The target is a DUF3310 domain-containing protein.

Target sequence: MAKTRVSSPPSVAAQPTDVVNHPTHYTAGGIECIDAIAAATTGLEGIEAACTANAIKYLWRWKRKNGPEDLRKARWYINHMLGDN

Starting minibinder sequence: PPMSPEDYSNLEFELMVGQKLRAEGAPEIAPGERRRIIRSLRRRIRRAKRNDGDDDIIHMMEDLLRRLLQ

Every structure and every change in binding described here comes from computation, and none has been measured.

The first candidate mutates the binder's Leu11 to Ser. The leucine sits in helix 1, against the target's Ala50 and Ala53. What this mutation does, basically, is reduce predicted binding. The variant cannot be placed on the target with confidence, but a small polar side chain is probably a poor cover for two alanine methyl groups. Leu11 stays.

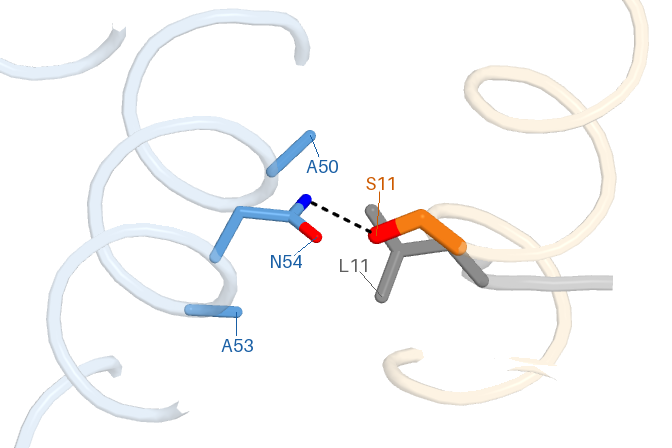
Leu11 to Ser near target Ala50, Ala53 and Asn54, with the old side chain gray, the new one orange and target residues blue. Here and below, any dashes link polar atoms that lie close in one sampled model; the discussion ignores those that don't recur across predictions.

Next is Glu14 to Ala, also in helix 1, where the glutamate only grazes the target's Ile34. Incorporating it is predicted to boost affinity greatly. Alanine hardly reaches Ile34 either, but binder Met3 now meets target Asn54, and binder Asp56 forms a salt bridge with target Lys57. Removing a charged group beside a hydrophobic residue may let the binder settle more comfortably. Ala14 is carried forward.

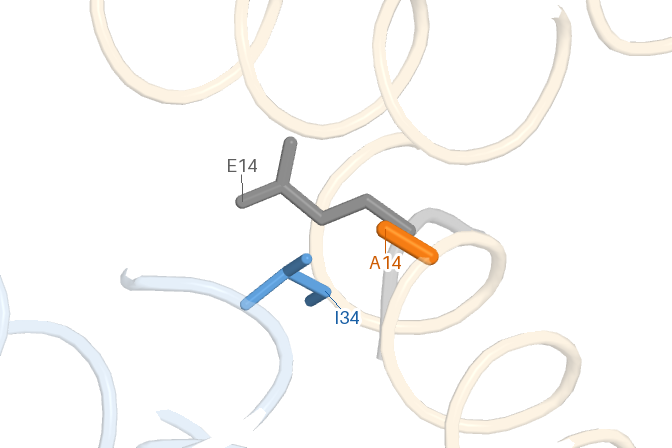
Glu14 to Ala beside target Ile34.

Pro1 to Arg comes together with Arg22 to His. The binder's N-terminal proline makes a backbone hydrogen bond to target Tyr77, while Arg22, in helix 1, rests on target Ala38 and Ala39. The predicted call on this pair: worse. Arg1 only brushes Tyr77, and Met3 leaves target Asn54, although His22 touches Ala38 and hydrogen-bonds to target Asp35. The N-terminus may have loosened, but neither mutation can be blamed alone, and neither is kept.

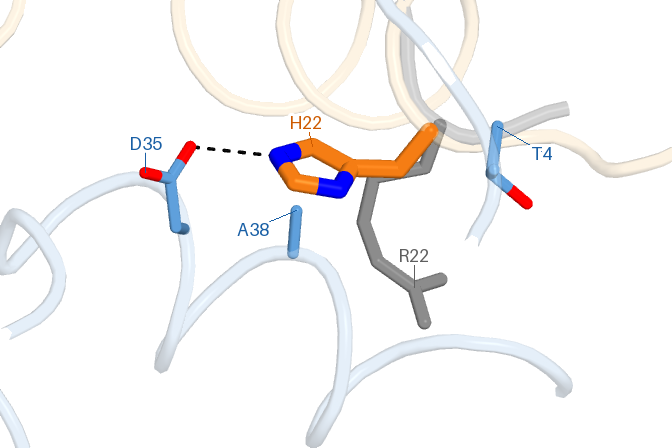
Arg22 to His near target Asp35 and Ala38, with the old binder laid onto the new pose.

Gln19 to Glu alters a helix 1 residue that lies against target Ala38 and hydrogen-bonds to both its backbone and target Thr41. Modelled binding by this variant trails that of the best design so far. Glu19 merely skims the target's Ala38, Thr42 and Gly43. Glutamate has glutamine's shape but cannot donate a hydrogen bond, which likely explains the loss.

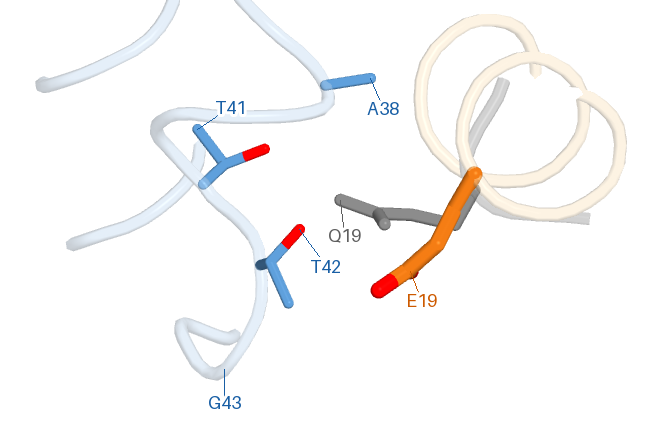
Gln19 to Glu among target Ala38, Thr41, Thr42 and Gly43.

Gln19 to Leu replaces the same glutamine, with its bonds to target Ala38 and Thr41. Against the target, this makes for a far worse binder in the prediction. No reliable bound arrangement emerges to inspect. Since both a charged and a hydrophobic replacement do poorly, the amide's hydrogen bonding seems to be what matters, and Gln19 remains.

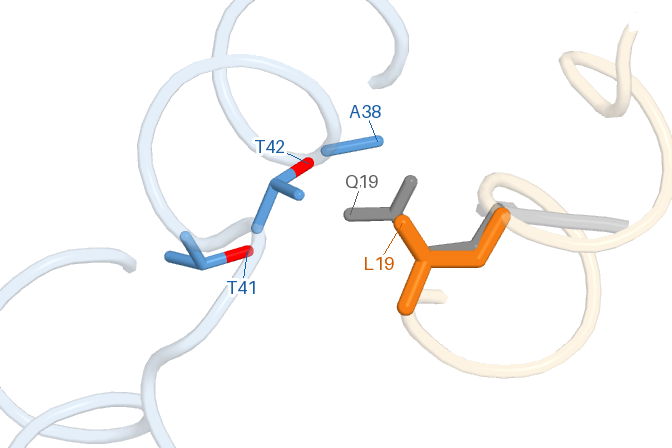
Gln19 to Leu near target Ala38, Thr41 and Thr42.

The next candidate combines Met3 to Phe with Asp56 to Glu. Met3, in the binder's opening loop, touches target Asn54. Asp56, in helix 3, hydrogen-bonds to target Tyr26 and forms salt bridges with target Lys57, Arg61 and Lys65. What the pair does is sharply reduce predicted binding, and both are dropped. The variant's position on the target is uncertain. Glutamate's extra carbon could misplace the charge within that basic cluster, though the phenylalanine could also be responsible.

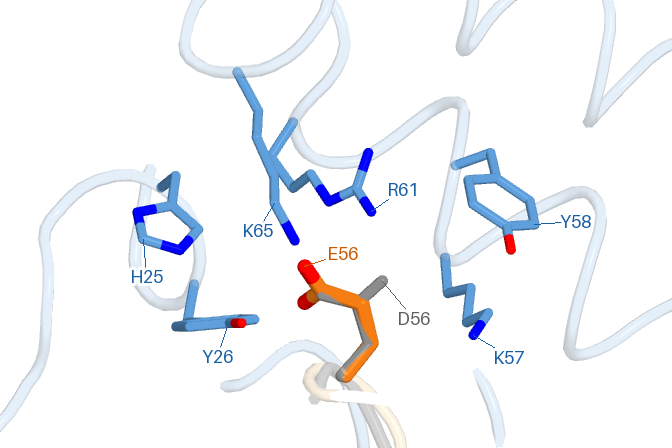
Asp56 to Glu near target Tyr26, Lys57, Arg61 and Lys65, with the variant laid onto the earlier design's pose.

Leu64 to Ile changes a helix 3 residue that leans on the target's Ile34. Incorporating it is not expected to alter affinity appreciably. Isoleucine keeps that contact, although binder Pro2 comes away from target Trp76. Either branched hydrocarbon appears adequate here, and the design retains Leu64.

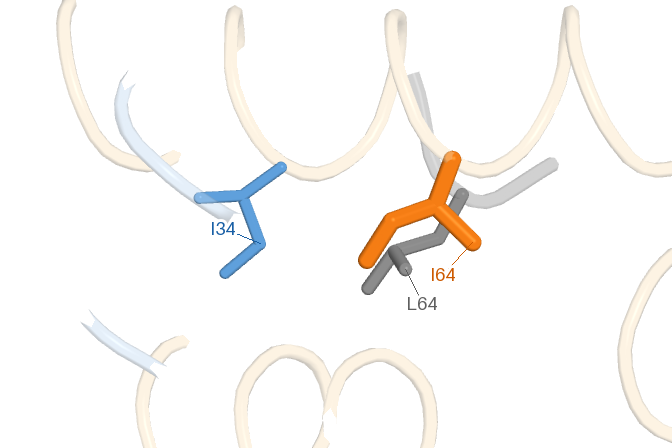
Leu64 to Ile beside target Ile34.

Back in helix 1, Glu12 to Met replaces a side chain that has only a glancing contact with target Gly46. The computed call: far better. Met12 lies against target Ala50, while binder Pro1 gains contact with target Trp76 and binder Leu15 with target Thr41. A flexible hydrophobic chain probably suits this nonpolar patch much better than a carboxylate, which is costly to pull out of water. Met12 joins Ala14 in the best design so far.

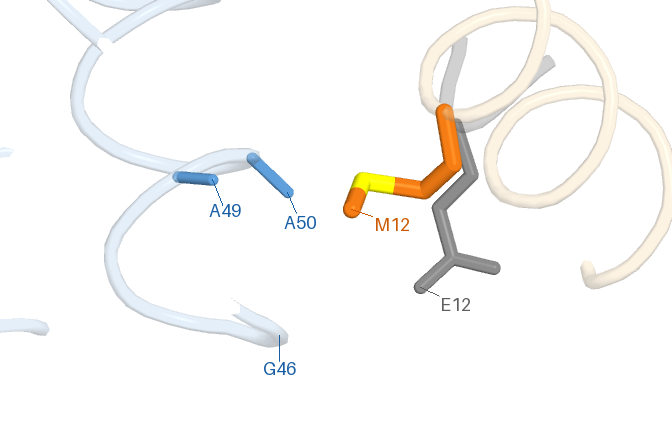
Glu12 to Met near target Gly46, Ala49 and Ala50.

Asp54 to Val falls in the binder loop before helix 3, where the aspartate forms a salt bridge with target Lys57. Predicted binding by this variant falls far behind that of the best design so far. Valine scarcely reaches the lysine, and new hydrogen bonds from binder Asp56 and His59 to target Tyr26 do not compensate. The lost charge pair is the likely cause, and Asp54 stays.

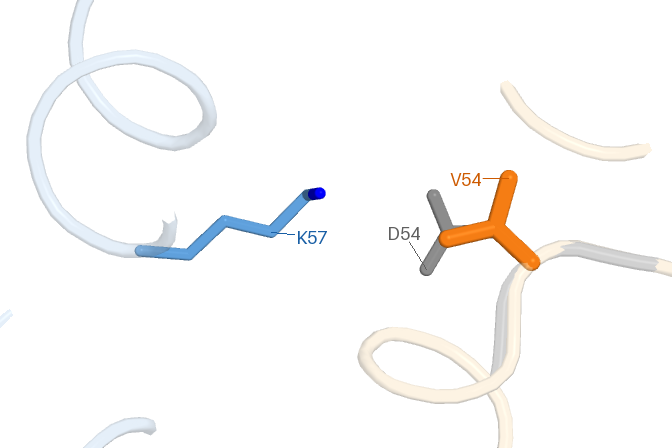
Asp54 to Val beside target Lys57, with the old binder laid onto the new pose.

Tyr8 to Phe and Leu11 to Ile arrive together in helix 1. Both original residues touch target Ala50, and the leucine also covers target Ala53. The pair makes for a worse predicted binder and is set aside. Phe8 keeps Ala50 and adds target Ile47, whereas Ile11 holds only Ala53. Slipping off Ala50 at position 11 may be the cost, but the loss of the tyrosine hydroxyl cannot be ruled out.

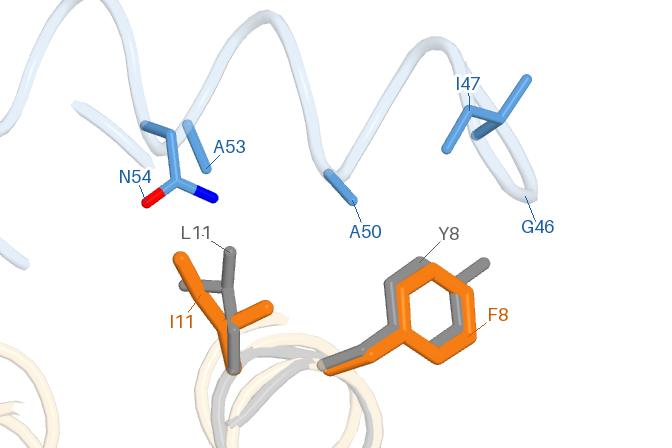
Tyr8 to Phe and Leu11 to Ile near target Ile47, Ala50 and Ala53, with the old binder laid onto the new pose.

Met3 to Tyr changes a loop residue that by now only brushes the target's Asn54 and Tyr77. What it does, in the model, is reduce binding. Tyr3 has just a faint contact with Tyr77, and so small a change in contacts does not explain the result. Met3 is retained.

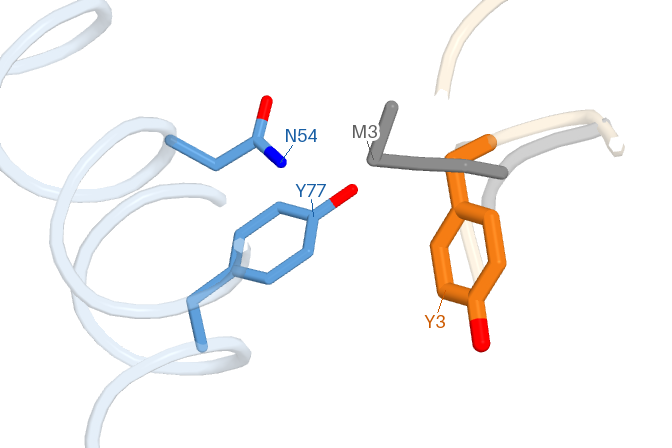
Met3 to Tyr near target Asn54 and Tyr77.

In helix 3, Asp63 to Val replaces an aspartate lying close to the target's Glu32. Incorporating this mutation is expected to boost affinity. Val63 nestles against both Glu32 and target Ile34. The gain plausibly has two sources: repulsion between two negative charges disappears, and a hydrophobic contact takes its place. Val63 is carried forward.

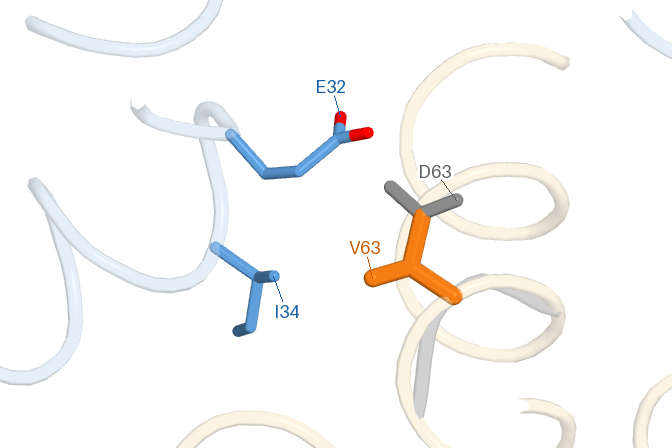
Asp63 to Val near target Glu32 and Ile34, with the old binder laid onto the new pose.

Leu15 to Ile is paired with Met60 to Tyr. From helix 1, Leu15 touches the target's Ile37, Thr41, Ala49 and Ala53; from helix 3, Met60 touches its Ile34, Ile37 and Lys57. The predicted call: better. Ile15 keeps Ile37 and Thr41, and Tyr60 lies across target Cys33, Ile34 and Ile37. The aromatic ring may fit that hydrophobic patch more snugly, but the credit cannot be divided between the mutations. Both enter the best design so far.

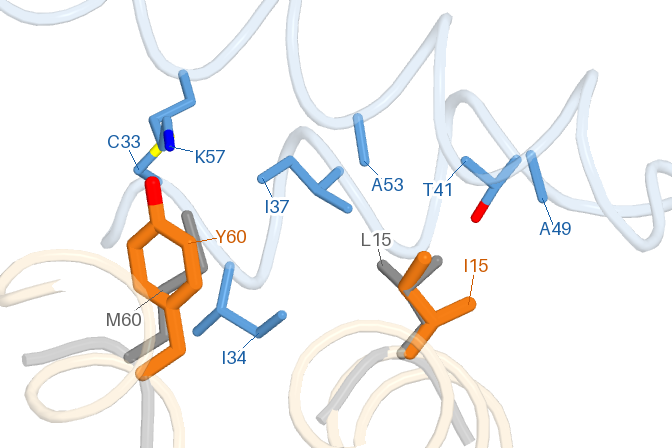
Leu15 to Ile and Met60 to Tyr among target Cys33, Ile34, Ile37, Thr41, Ala49, Ala53 and Lys57.

Asp52 to Gly affects a binder loop residue with no lasting contact with the target. Computed binding by this variant resembles that of the best design so far. Glycine makes no steady contact either, suggesting that this aspartate, unlike nearby Asp54, contributes little to the interface. The mutation is not adopted.

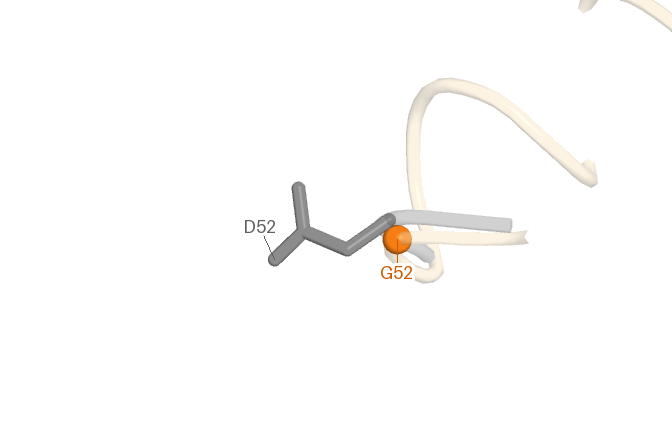
Asp52 to Gly, with no target residue close enough to be drawn.

Leu11 to Val returns to the helix 1 leucine over target Ala50 and Ala53. Against the target, it makes for an essentially unchanged binder in the model. Val11 keeps only Ala50, while the binder's Pro2, Met3 and Met12 pick up the target's Trp76, Tyr77 and Ala49, respectively. Those gains may offset the shorter reach, and valine, unlike serine, is still hydrophobic. Leu11 stays in place.

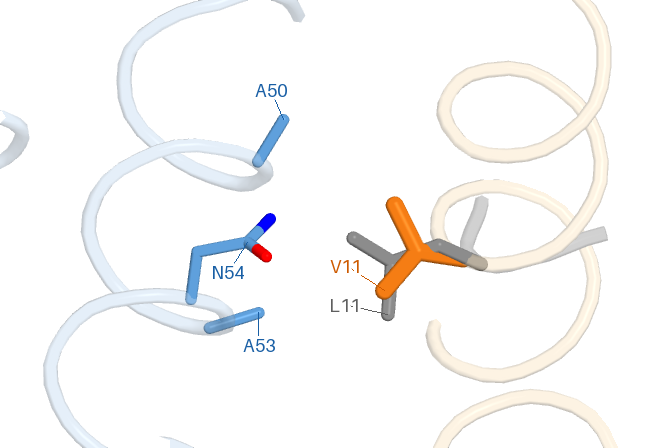
Leu11 to Val near target Ala50, Ala53 and Asn54.

Pro1 to Met replaces the binder's first residue, which rests on target Trp76 and hydrogen-bonds through its backbone to target Tyr77. What this does, basically, is leave predicted binding as it was. Methionine preserves both interactions and also lies against Tyr77. Extra contact at a chain end, where residues tend to be mobile, may be worth little. Pro1 is kept.

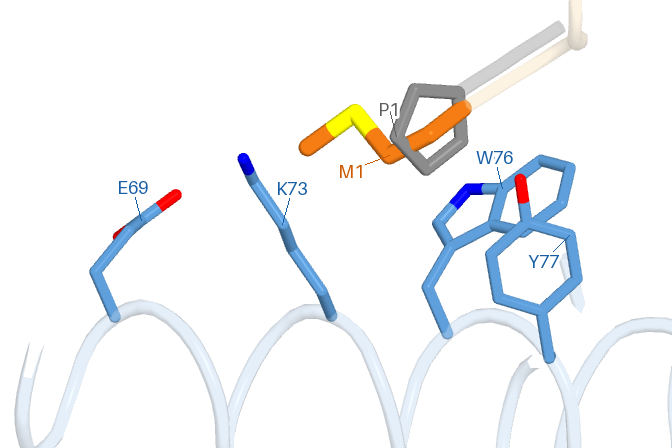
Pro1 to Met near target Lys73, Trp76 and Tyr77.

Arg22 to Gly removes the helix 1 side chain that covers target Ala38 and Ala39. Incorporating it is predicted to leave affinity about the same. Gly22 has no stable contact with the target, and binder Ile15 loses touch with target Thr41. The arginine's contacts apparently add little, a reminder that touching the target need not mean holding it. The design keeps Arg22.

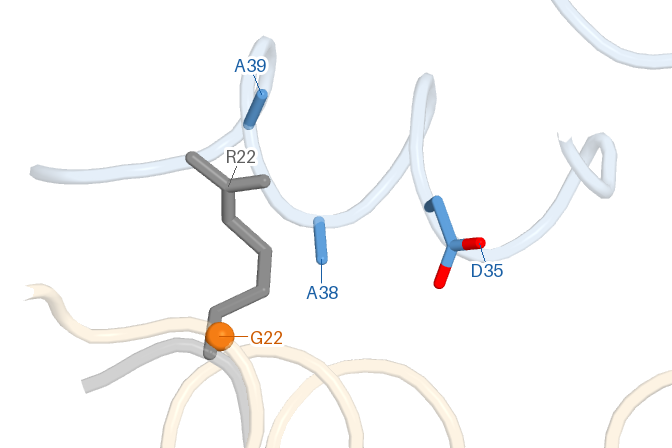
Arg22 to Gly near target Asp35, Ala38 and Ala39.

Ala14 to Tyr revisits the helix 1 position where alanine just grazes target Ile34. The modelled call: worse. The ring only skims target Ile34 and Ile37. Binder Leu11 loses target Ala53, and binder Ile15 shifts from target Ile37 and Thr41 onto Ala53, although Asp56 regains its salt bridge to target Lys57. Alanine outranks both glutamate and tyrosine here, so a small residue probably lets its neighbors seat properly. Ala14 remains.

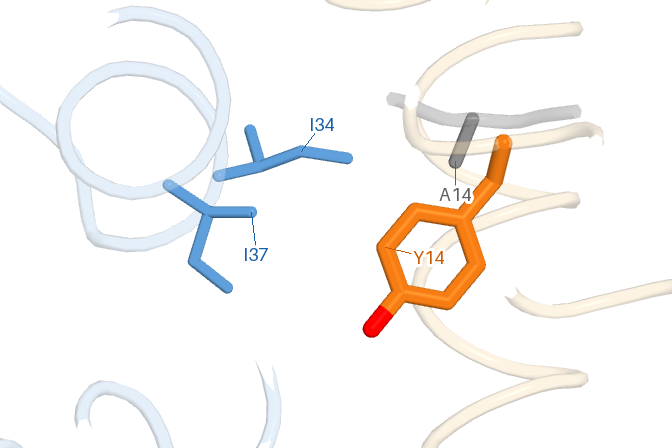
Ala14 to Tyr near target Ile34 and Ile37.

Pro1 to Asp again changes the proline that touches target Trp76 and bonds to target Tyr77. Predicted binding by this variant is much like that of the best design so far. Asp1 makes only marginal contact with either aromatic residue, which suggests that the proline's interactions are dispensable. The mutation is not carried forward.

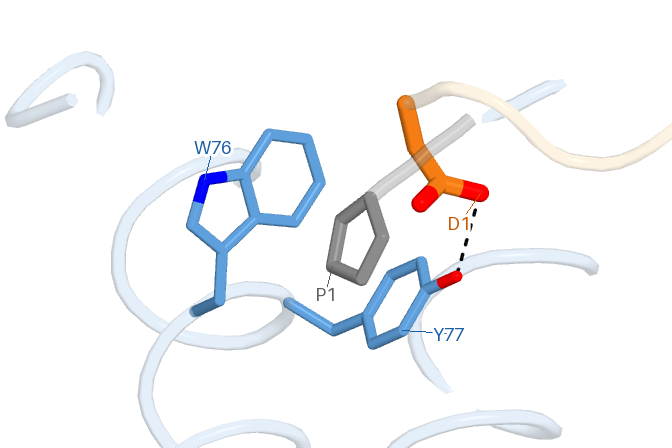
Pro1 to Asp near target Trp76 and Tyr77, with the old binder laid onto the new pose.

The best design overall carries Glu12 to Met, Glu14 to Ala, Leu15 to Ile, Met60 to Tyr and Asp63 to Val. It is predicted to bind far better than the starting design, and its interface is modelled with confidence.

Final sequence: PPMSPEDYSNLMFAIMVGQKLRAEGAPEIAPGERRRIIRSLRRRIRRAKRNDGDDDIIHYMEVLLRRLLQ

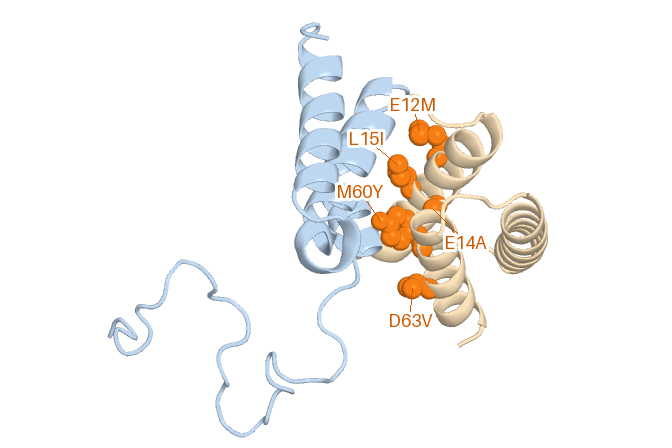
The whole final complex, with the target pale blue, the binder pale orange and side chains that differ from the start as orange spheres.

The predictions favor a binder that covers this target's nonpolar surface and keeps a few specific polar anchors. In helix 1, that means Tyr8 and hydrophobic side chains at 11 and 12 over the target's Ala50 and Ala53, a small residue at 14, and a branched hydrophobic one at 15 against target Ile37 and Thr41. In helix 3, positions 60, 63 and 64 do well with largely nonpolar side chains around target Ile34, with Tyr60 supported only in combination with Ile15. The anchors are the amide of Gln19, bonded to target Thr41, the charge of Asp54, paired with target Lys57, and probably Asp56, facing target Arg61 and Lys65. Binder positions 1, 22 and 52 tolerate the single mutations tried. The predictions argue against acidic residues at 12, 14 and 63, a bulky ring at 14, tyrosine at 3, serine at 11, and giving up either the amide at 19 or the negative charge at 54.